The target is a DUF192 domain-containing protein.

Target sequence: MMKKLFILFSLLLLTGCTQKSQVSIKNHAFDVEIASNTAERAKGLMFRKSLDEDKGMLFIFPKQEKHSFWMKNTYIPLDIIWINEAKEIVYIQKNAQPHSGSINPDIEAKYVLEINTGLSDKYNFKLEDKVSLEGI

Starting nanobody, numbered sequentially along the chain: QVQLVESGGGLVQAGGSLRLSCAASGSDSRLFLEGWYRQAPGKERELVAAILLADGVIYYADSVKGRFTISRDNAKNTVYLQMNSLKPEDTAVYYCAADSLVSADEYWGQGTQVTVSS

A model of the two together, with the target as the first chain:
Amino acid sequence: MMKKLFILFSLLLLTGCTQKSQVSIKNHAFDVEIASNTAERAKGLMFRKSLDEDKGMLFIFPKQEKHSFWMKNTYIPLDIIWINEAKEIVYIQKNAQPHSGSINPDIEAKYVLEINTGLSDKYNFKLEDKVSLEGI
Amino acid sequence: QVQLVESGGGLVQAGGSLRLSCAASGSDSRLFLEGWYRQAPGKERELVAAILLADGVIYYADSVKGRFTISRDNAKNTVYLQMNSLKPEDTAVYYCAADSLVSADEYWGQGTQVTVSS
Repeated sequence: MMKKLFILFSLLLLTGCTQKSQVSIKNHAFDVEIASNTAERAKGLMFRKSLDEDKGMLFIFPKQEKHSFWMKNTYIPLDIIWINEAKEIVYIQKNAQPHSGSINPDIEAKYVLEINTGLSDKYNFKLEDKVSLEGI
Repeated sequence: QVQLVESGGGLVQAGGSLRLSCAASGSDSRLFLEGWYRQAPGKERELVAAILLADGVIYYADSVKGRFTISRDNAKNTVYLQMNSLKPEDTAVYYCAADSLVSADEYWGQGTQVTVSS
């Protein structure tokens, strides 16, 4: 059962001319847009009206440091997940509301994942959970 | 290191037009977003229109779509808000704002009053 599912997943990755960036946590996969330069990270998900449940945005920073996030001009309520260089969850801001202010965790991270609000609870994501980055 | 100065506000009849200008002085090559916000008495400040400088994407609040137009004159370092078909509910203090690529750096003007009489 698991081997058949893995083969189908691999065939989808190999048969498409589209390279997809994917973040997986506890067997839940998210197709992500990448924000890896300063302008992309500043824009984030601003002005978006919706985000599919299996989609997200992965912010990639040059160094593992403290990173503040904000919800300015962001209409989608989000769960925001800070991930260290070892690819472990180090902080989760659940239910960040549209237009809310800065979120300033006192922890260092290399990556930040934004997904729809409520999914961290639904999928039981916790600190120290391993994160897999595919196609990144 | 950027100062924003709004002009063009005033009193106008419903159905009329005003053009707001926001002149920027100084420089910050890291500017990312420029826009107009408004705050009516007793309400929270809301985004009216914005330009993302990196890709030129323009956003409007639903309440102003089709009536307001944001534009930029790069040579003059000036952002405009053309406001047509004005309604009394457009009455507010209008603020020009610019966001830097560094999220801690926001620039705000002092505001210009727009009053729309019936």

None of these binders was made or assayed, so every structure and binding effect is a prediction.

## Y59R + E106R

The first variant was Y59R + E106R. The binder's Y59, in CDR2, had rested against target F47, and its E106, in CDR3, had formed a salt bridge with target K72. With these replacements, the modelled complex seemed more loosely bound, and the starting design remained the incumbent, or best design so far. No reliable binding arrangement emerged. Arginine at 106 would face a lysine of like charge, although losing the ring at 59 may also have mattered.

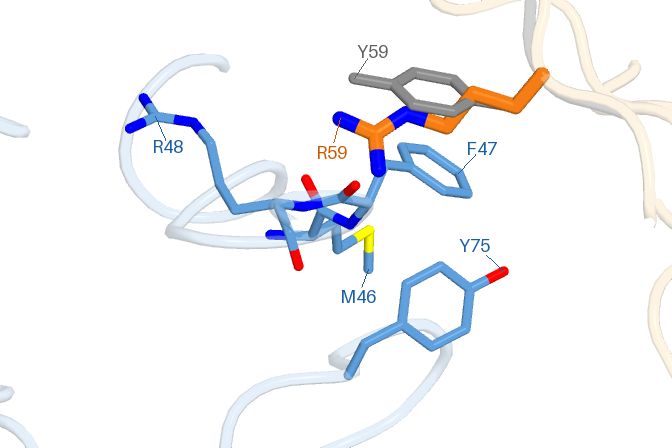
Y59R, laid onto the earlier design's pose near target M46, F47, R48 and Y75, with the old side chain gray, the new one orange and target residues blue. Dashes in these pictures mark polar contacts in a single prediction; the text follows the consensus of the predictions, so the two can differ.

## F32L

F32L shortened a CDR1 side chain that lay against target A42 and M46. There was reason to expect weaker binding, and the replacement was dropped. The variant could not be placed confidently on the target. Leucine keeps the hydrophobic character but may have filled too little space in this setting.

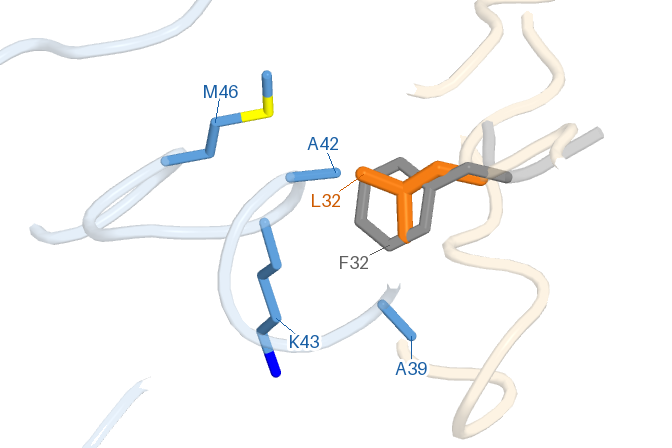
F32L beside target A39, A42, K43 and M46.

## F32M + Y59V

F32M + Y59V exchanged the binder rings touching target A42 and M46, and F47, respectively. Set against the incumbent, this variant was a weaker predicted binder and was discarded. Its position was uncertain. Flexible methionine and short valine plausibly offered poorer packing surfaces than the flat rings.

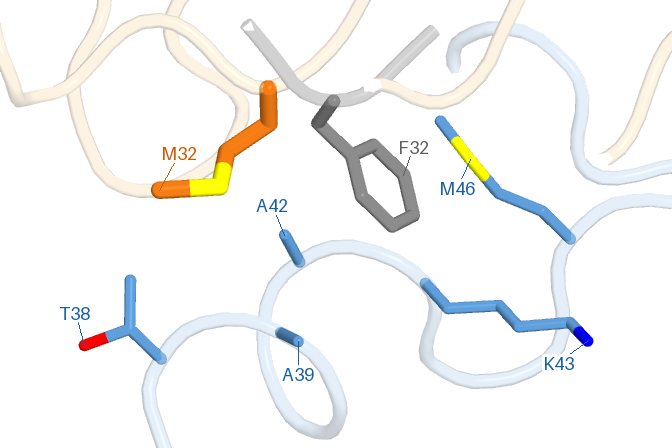
F32M beside target T38, A39, A42, K43 and M46.

## L52F

L52F enlarged a CDR2 residue that contacted target K43 and F47. With L52F, the computed complex seemed much more tightly bound, and this variant became the incumbent. The ring kept those partners and also reached target M46, while framework D62 gained a salt bridge to target K49. Phenylalanine probably covered this patch more fully, since methionine, phenylalanine and the hydrocarbon stem of lysine together present a broad nonpolar surface.

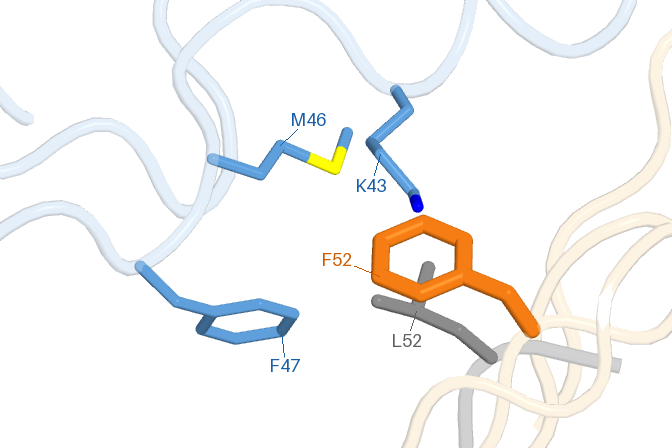
L52F among target K43, M46 and F47.

## V57I + Y59G

V57I + Y59G changed two CDR2 residues: V57 had only grazed target K43, while Y59 lay against target F47. The prediction gave reason to expect much weaker binding, so neither replacement was kept. No dependable complex was found. Glycine removes the side chain altogether and loosens the backbone, making it the likelier cause, though isoleucine could not be cleared.

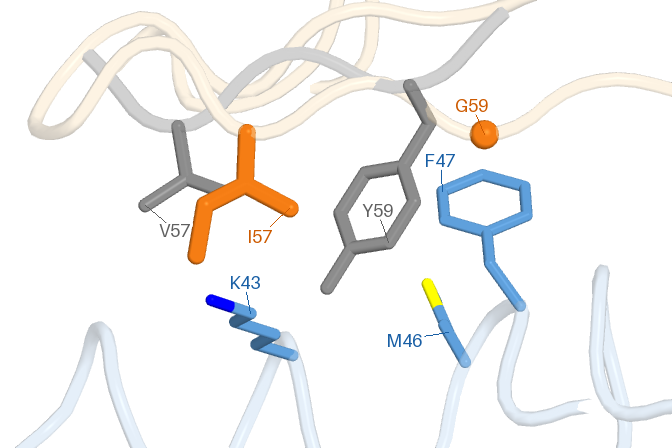
V57I + Y59G near target K43, M46 and F47.

## Y59W + D99K

Y59W + D99K altered the binder's contact with target F47 and a CDR3 aspartate that both touched and salt-bridged target K72. Compared with the incumbent, the variant was a far weaker predicted binder and was set aside. Its placement was unresolved. As with E106R, an acidic partner of K72 had become positive, suggesting repulsion. Whether tryptophan fitted at 59 remained unknown.

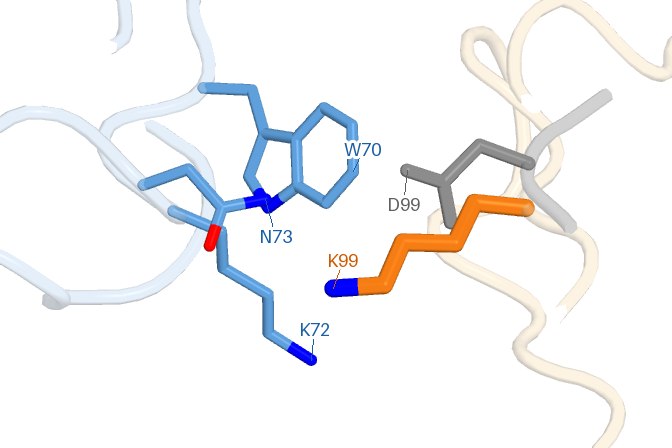
D99K near target W70, K72 and N73.

## F32L + L33Y

F32L + L33Y changed neighbouring CDR1 residues. In the incumbent, F32 touched target A42, M46 and W70, and L33 touched F47. With this pair, the modelled complex seemed far more tightly bound, and both replacements were carried forward.

L32 now lay against target A42, K43 and M46, while Y33 kept F47 and added a hydrogen bond to N73. Elsewhere, binder Y59 gained a hydrogen bond to target R48 and binder L101 reached A39, although D99 lost its packing against K72. Tyrosine probably suited this spot because its ring and hydroxyl could serve nonpolar and polar neighbours together. F32L alone had been unfavorable, so its effect seemed to depend on the residues around it, perhaps Y33 or the newly acquired F52.

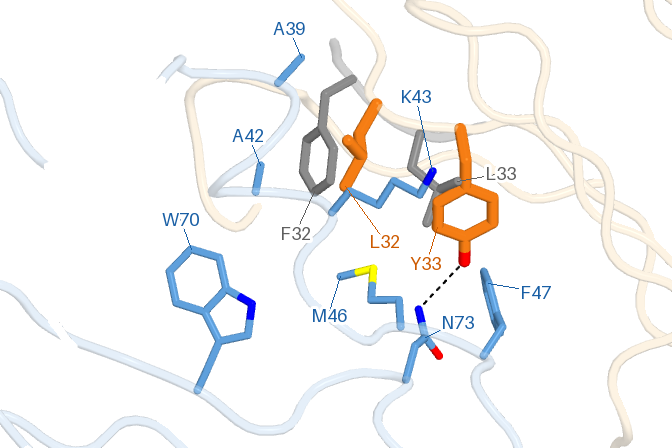
F32L + L33Y among target A39, A42, K43, M46, F47, W70 and N73.

## F52M

F52M removed the binder ring spanning target K43, M46 and F47. There was reason to expect this to make binding much weaker, and F52 stayed. Methionine touched K43 and F47 but missed M46, just as leucine had. The hydrogen bond from binder Y59 to target R48 also disappeared, and binder K65 came close to the like-charged target K49. Hydrophobicity alone was apparently insufficient at 52, where the ring's breadth and rigidity seemed to matter.

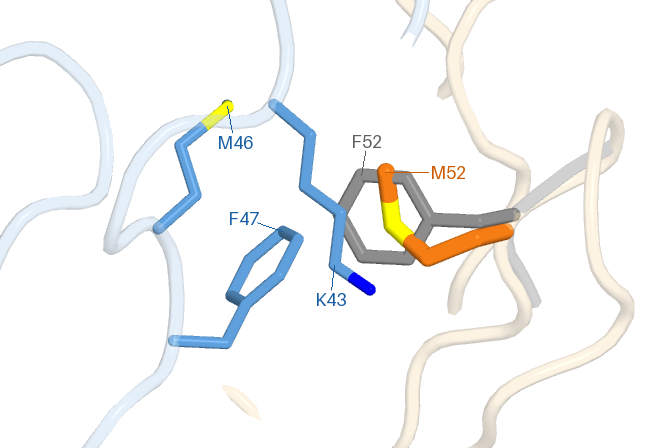
F52M among target K43, M46 and F47.

## D55R + L101E

D55R + L101E replaced a CDR2 aspartate salt-bridged to target K43 and a CDR3 leucine resting on target T38 and A39. Against the incumbent, this variant was a much weaker computed binder and went no further. It had no trustworthy docked position. Either change could have been responsible: arginine would repel K43, and glutamate would bring a charge onto a small, uncharged patch of helix.

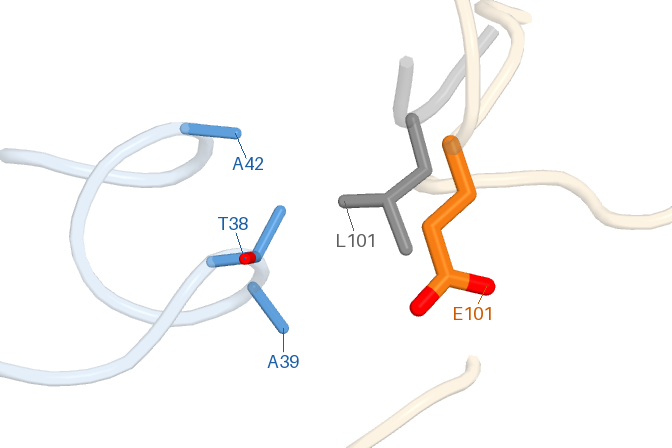
L101E, laid onto the earlier design's pose near target T38, A39 and A42.

## D55S + Y59F

D55S + Y59F trimmed two polar groups from the binder. D55 had paired with target K43, and Y59 had touched target F47 and R48, hydrogen-bonding to the latter. With these replacements, the predicted complex seemed much more loosely bound, and the incumbent stood. S55 made only glancing contact with K43, while F59 preserved the packing but lacked the hydrogen bond. The polar interactions therefore probably mattered, though their separate contributions could not be told apart.

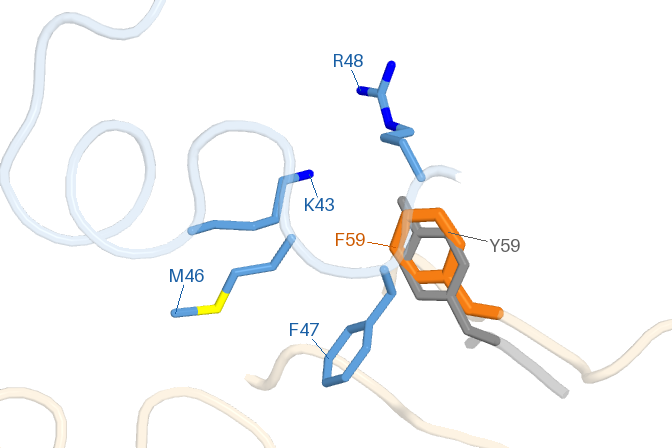
Y59F beside target K43, M46, F47 and R48.

## L32F + Y33R

L32F + Y33R returned to CDR1, where L32 contacted target A42, K43 and M46, and Y33 engaged F47 and N73. Much weaker binding was to be expected, so the pair was rejected. The model gave no secure arrangement. Phenylalanine at 32 had been accommodated earlier, which cast suspicion on arginine: it removed the ring beside F47 and added positive charge near a lysine-rich surface.

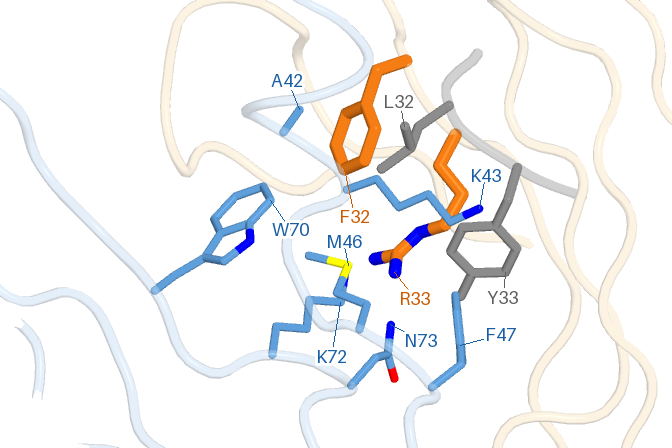
L32F + Y33R among target A42, K43, M46, F47, W70, K72 and N73.

## D55Y

D55Y changed only the binder aspartate that salt-bridged target K43. Set against the incumbent, the variant was a far weaker predicted binder, and D55 was retained. Its location on the target was uncertain. Tyrosine's bulk may have interfered, but the simplest inference covering arginine, serine and tyrosine was that this position needed its negative charge.

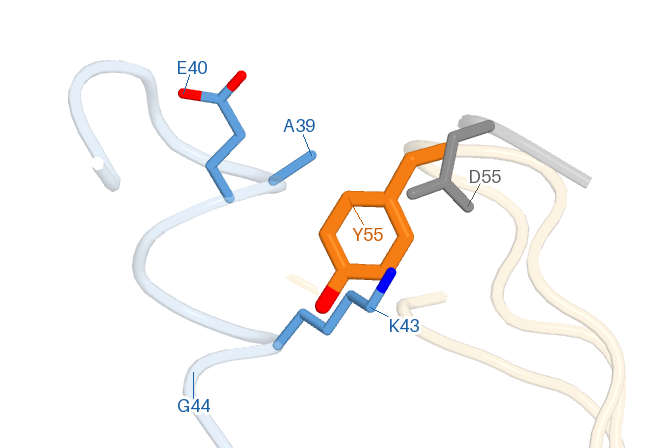
D55Y, laid onto the earlier design's pose near target A39, E40, K43 and G44.

## A50V + F52E

A50V + F52E altered two CDR2 residues touching target F47, with F52 also covering K43 and M46. With both in place, the modelled complex seemed far more loosely bound, and neither was adopted. No convincing fit emerged. Glutamate might pair with K43, but would put a charge against M46 and F47 where even methionine had fallen short. Valine may have added crowding.

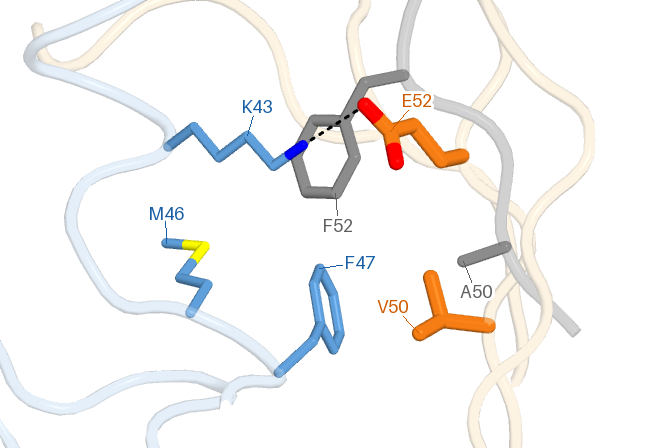
A50V + F52E near target K43, M46 and F47.

## L32I + V57I

L32I + V57I made two conservative changes, one at the binder's contact with target A42, K43 and M46, the other at its faint contact with K43. There was reason to expect much weaker binding, and the incumbent was unchanged. The variant could not be reliably positioned, and the contacts did not explain so large an effect. Isoleucine branches nearer the backbone than leucine and may have fitted poorly at 32, but V57I had now appeared in two unfavorable variants.

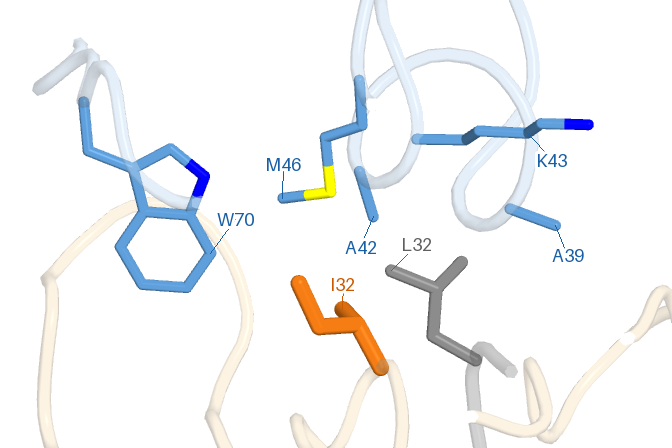
L32I beside target A39, A42, K43, M46 and W70.

## S29D + V57D

S29D + V57D introduced aspartates at a CDR1 position with no consistent target contact and at the CDR2 position that brushed target K43. Relative to the incumbent, this variant was a stronger predicted binder and took its place. D57 packed against K43 and formed a salt bridge with it, joining D55, while D29 still had no steady partner. The added charge pairing at 57 was the likelier explanation, although it was never tried alone.

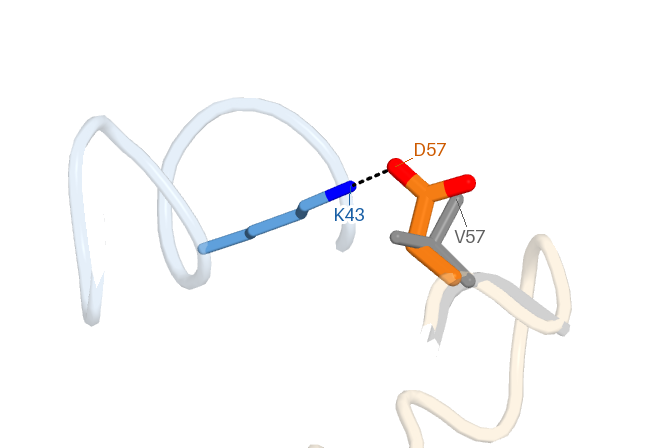
V57D beside target K43.

## What the predictions favor

The best design overall carried S29D + F32L + L33Y + L52F + V57D. It had a confidently modelled interface and was predicted to bind far more strongly than the starting nanobody.

Final sequence: QVQLVESGGGLVQAGGSLRLSCAASGSDDRLLYEGWYRQAPGKERELVAAIFLADGDIYYADSVKGRFTISRDNAKNTVYLQMNSLKPEDTAVYYCAADSLVSADEYWGQGTQVTVSS

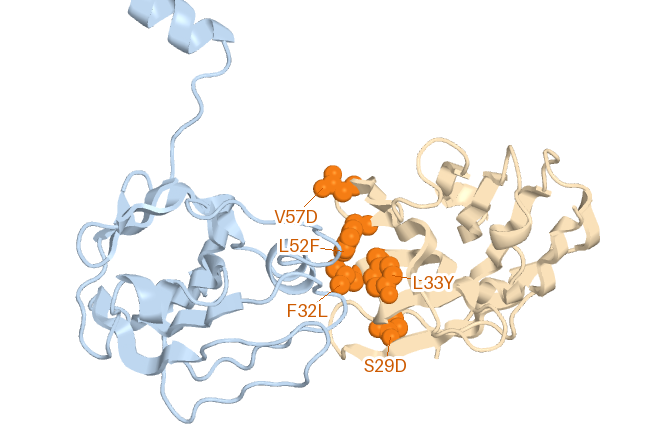
The whole final complex, with the target pale blue, the binder pale orange and side chains that differ from the start shown as orange spheres.

The predictions favor a binder that covers the target's nonpolar patch around M46 and F47 with rings. The clearest case is phenylalanine at binder position 52. Tyrosines at 33 and 59 pack against F47 while hydrogen-bonding to target N73 and R48, respectively. Binder L47 and A50 complete the packing around F47, and leucines at 32 and 101 lie along the target helix, with L32 favored only in the company of Y33 and F52.

Around this patch, the predictions favor acidic side chains facing the target's lysines: binder D55 and D57 for K43, D62 for K49, and D99 and E106 for K72. They argue against removing or reversing those charges, giving up the rings at 33, 52 or 59, and placing charges on nonpolar contacts. Much of that evidence comes from paired replacements, so it is firmest for F52 and D55, which were each changed alone.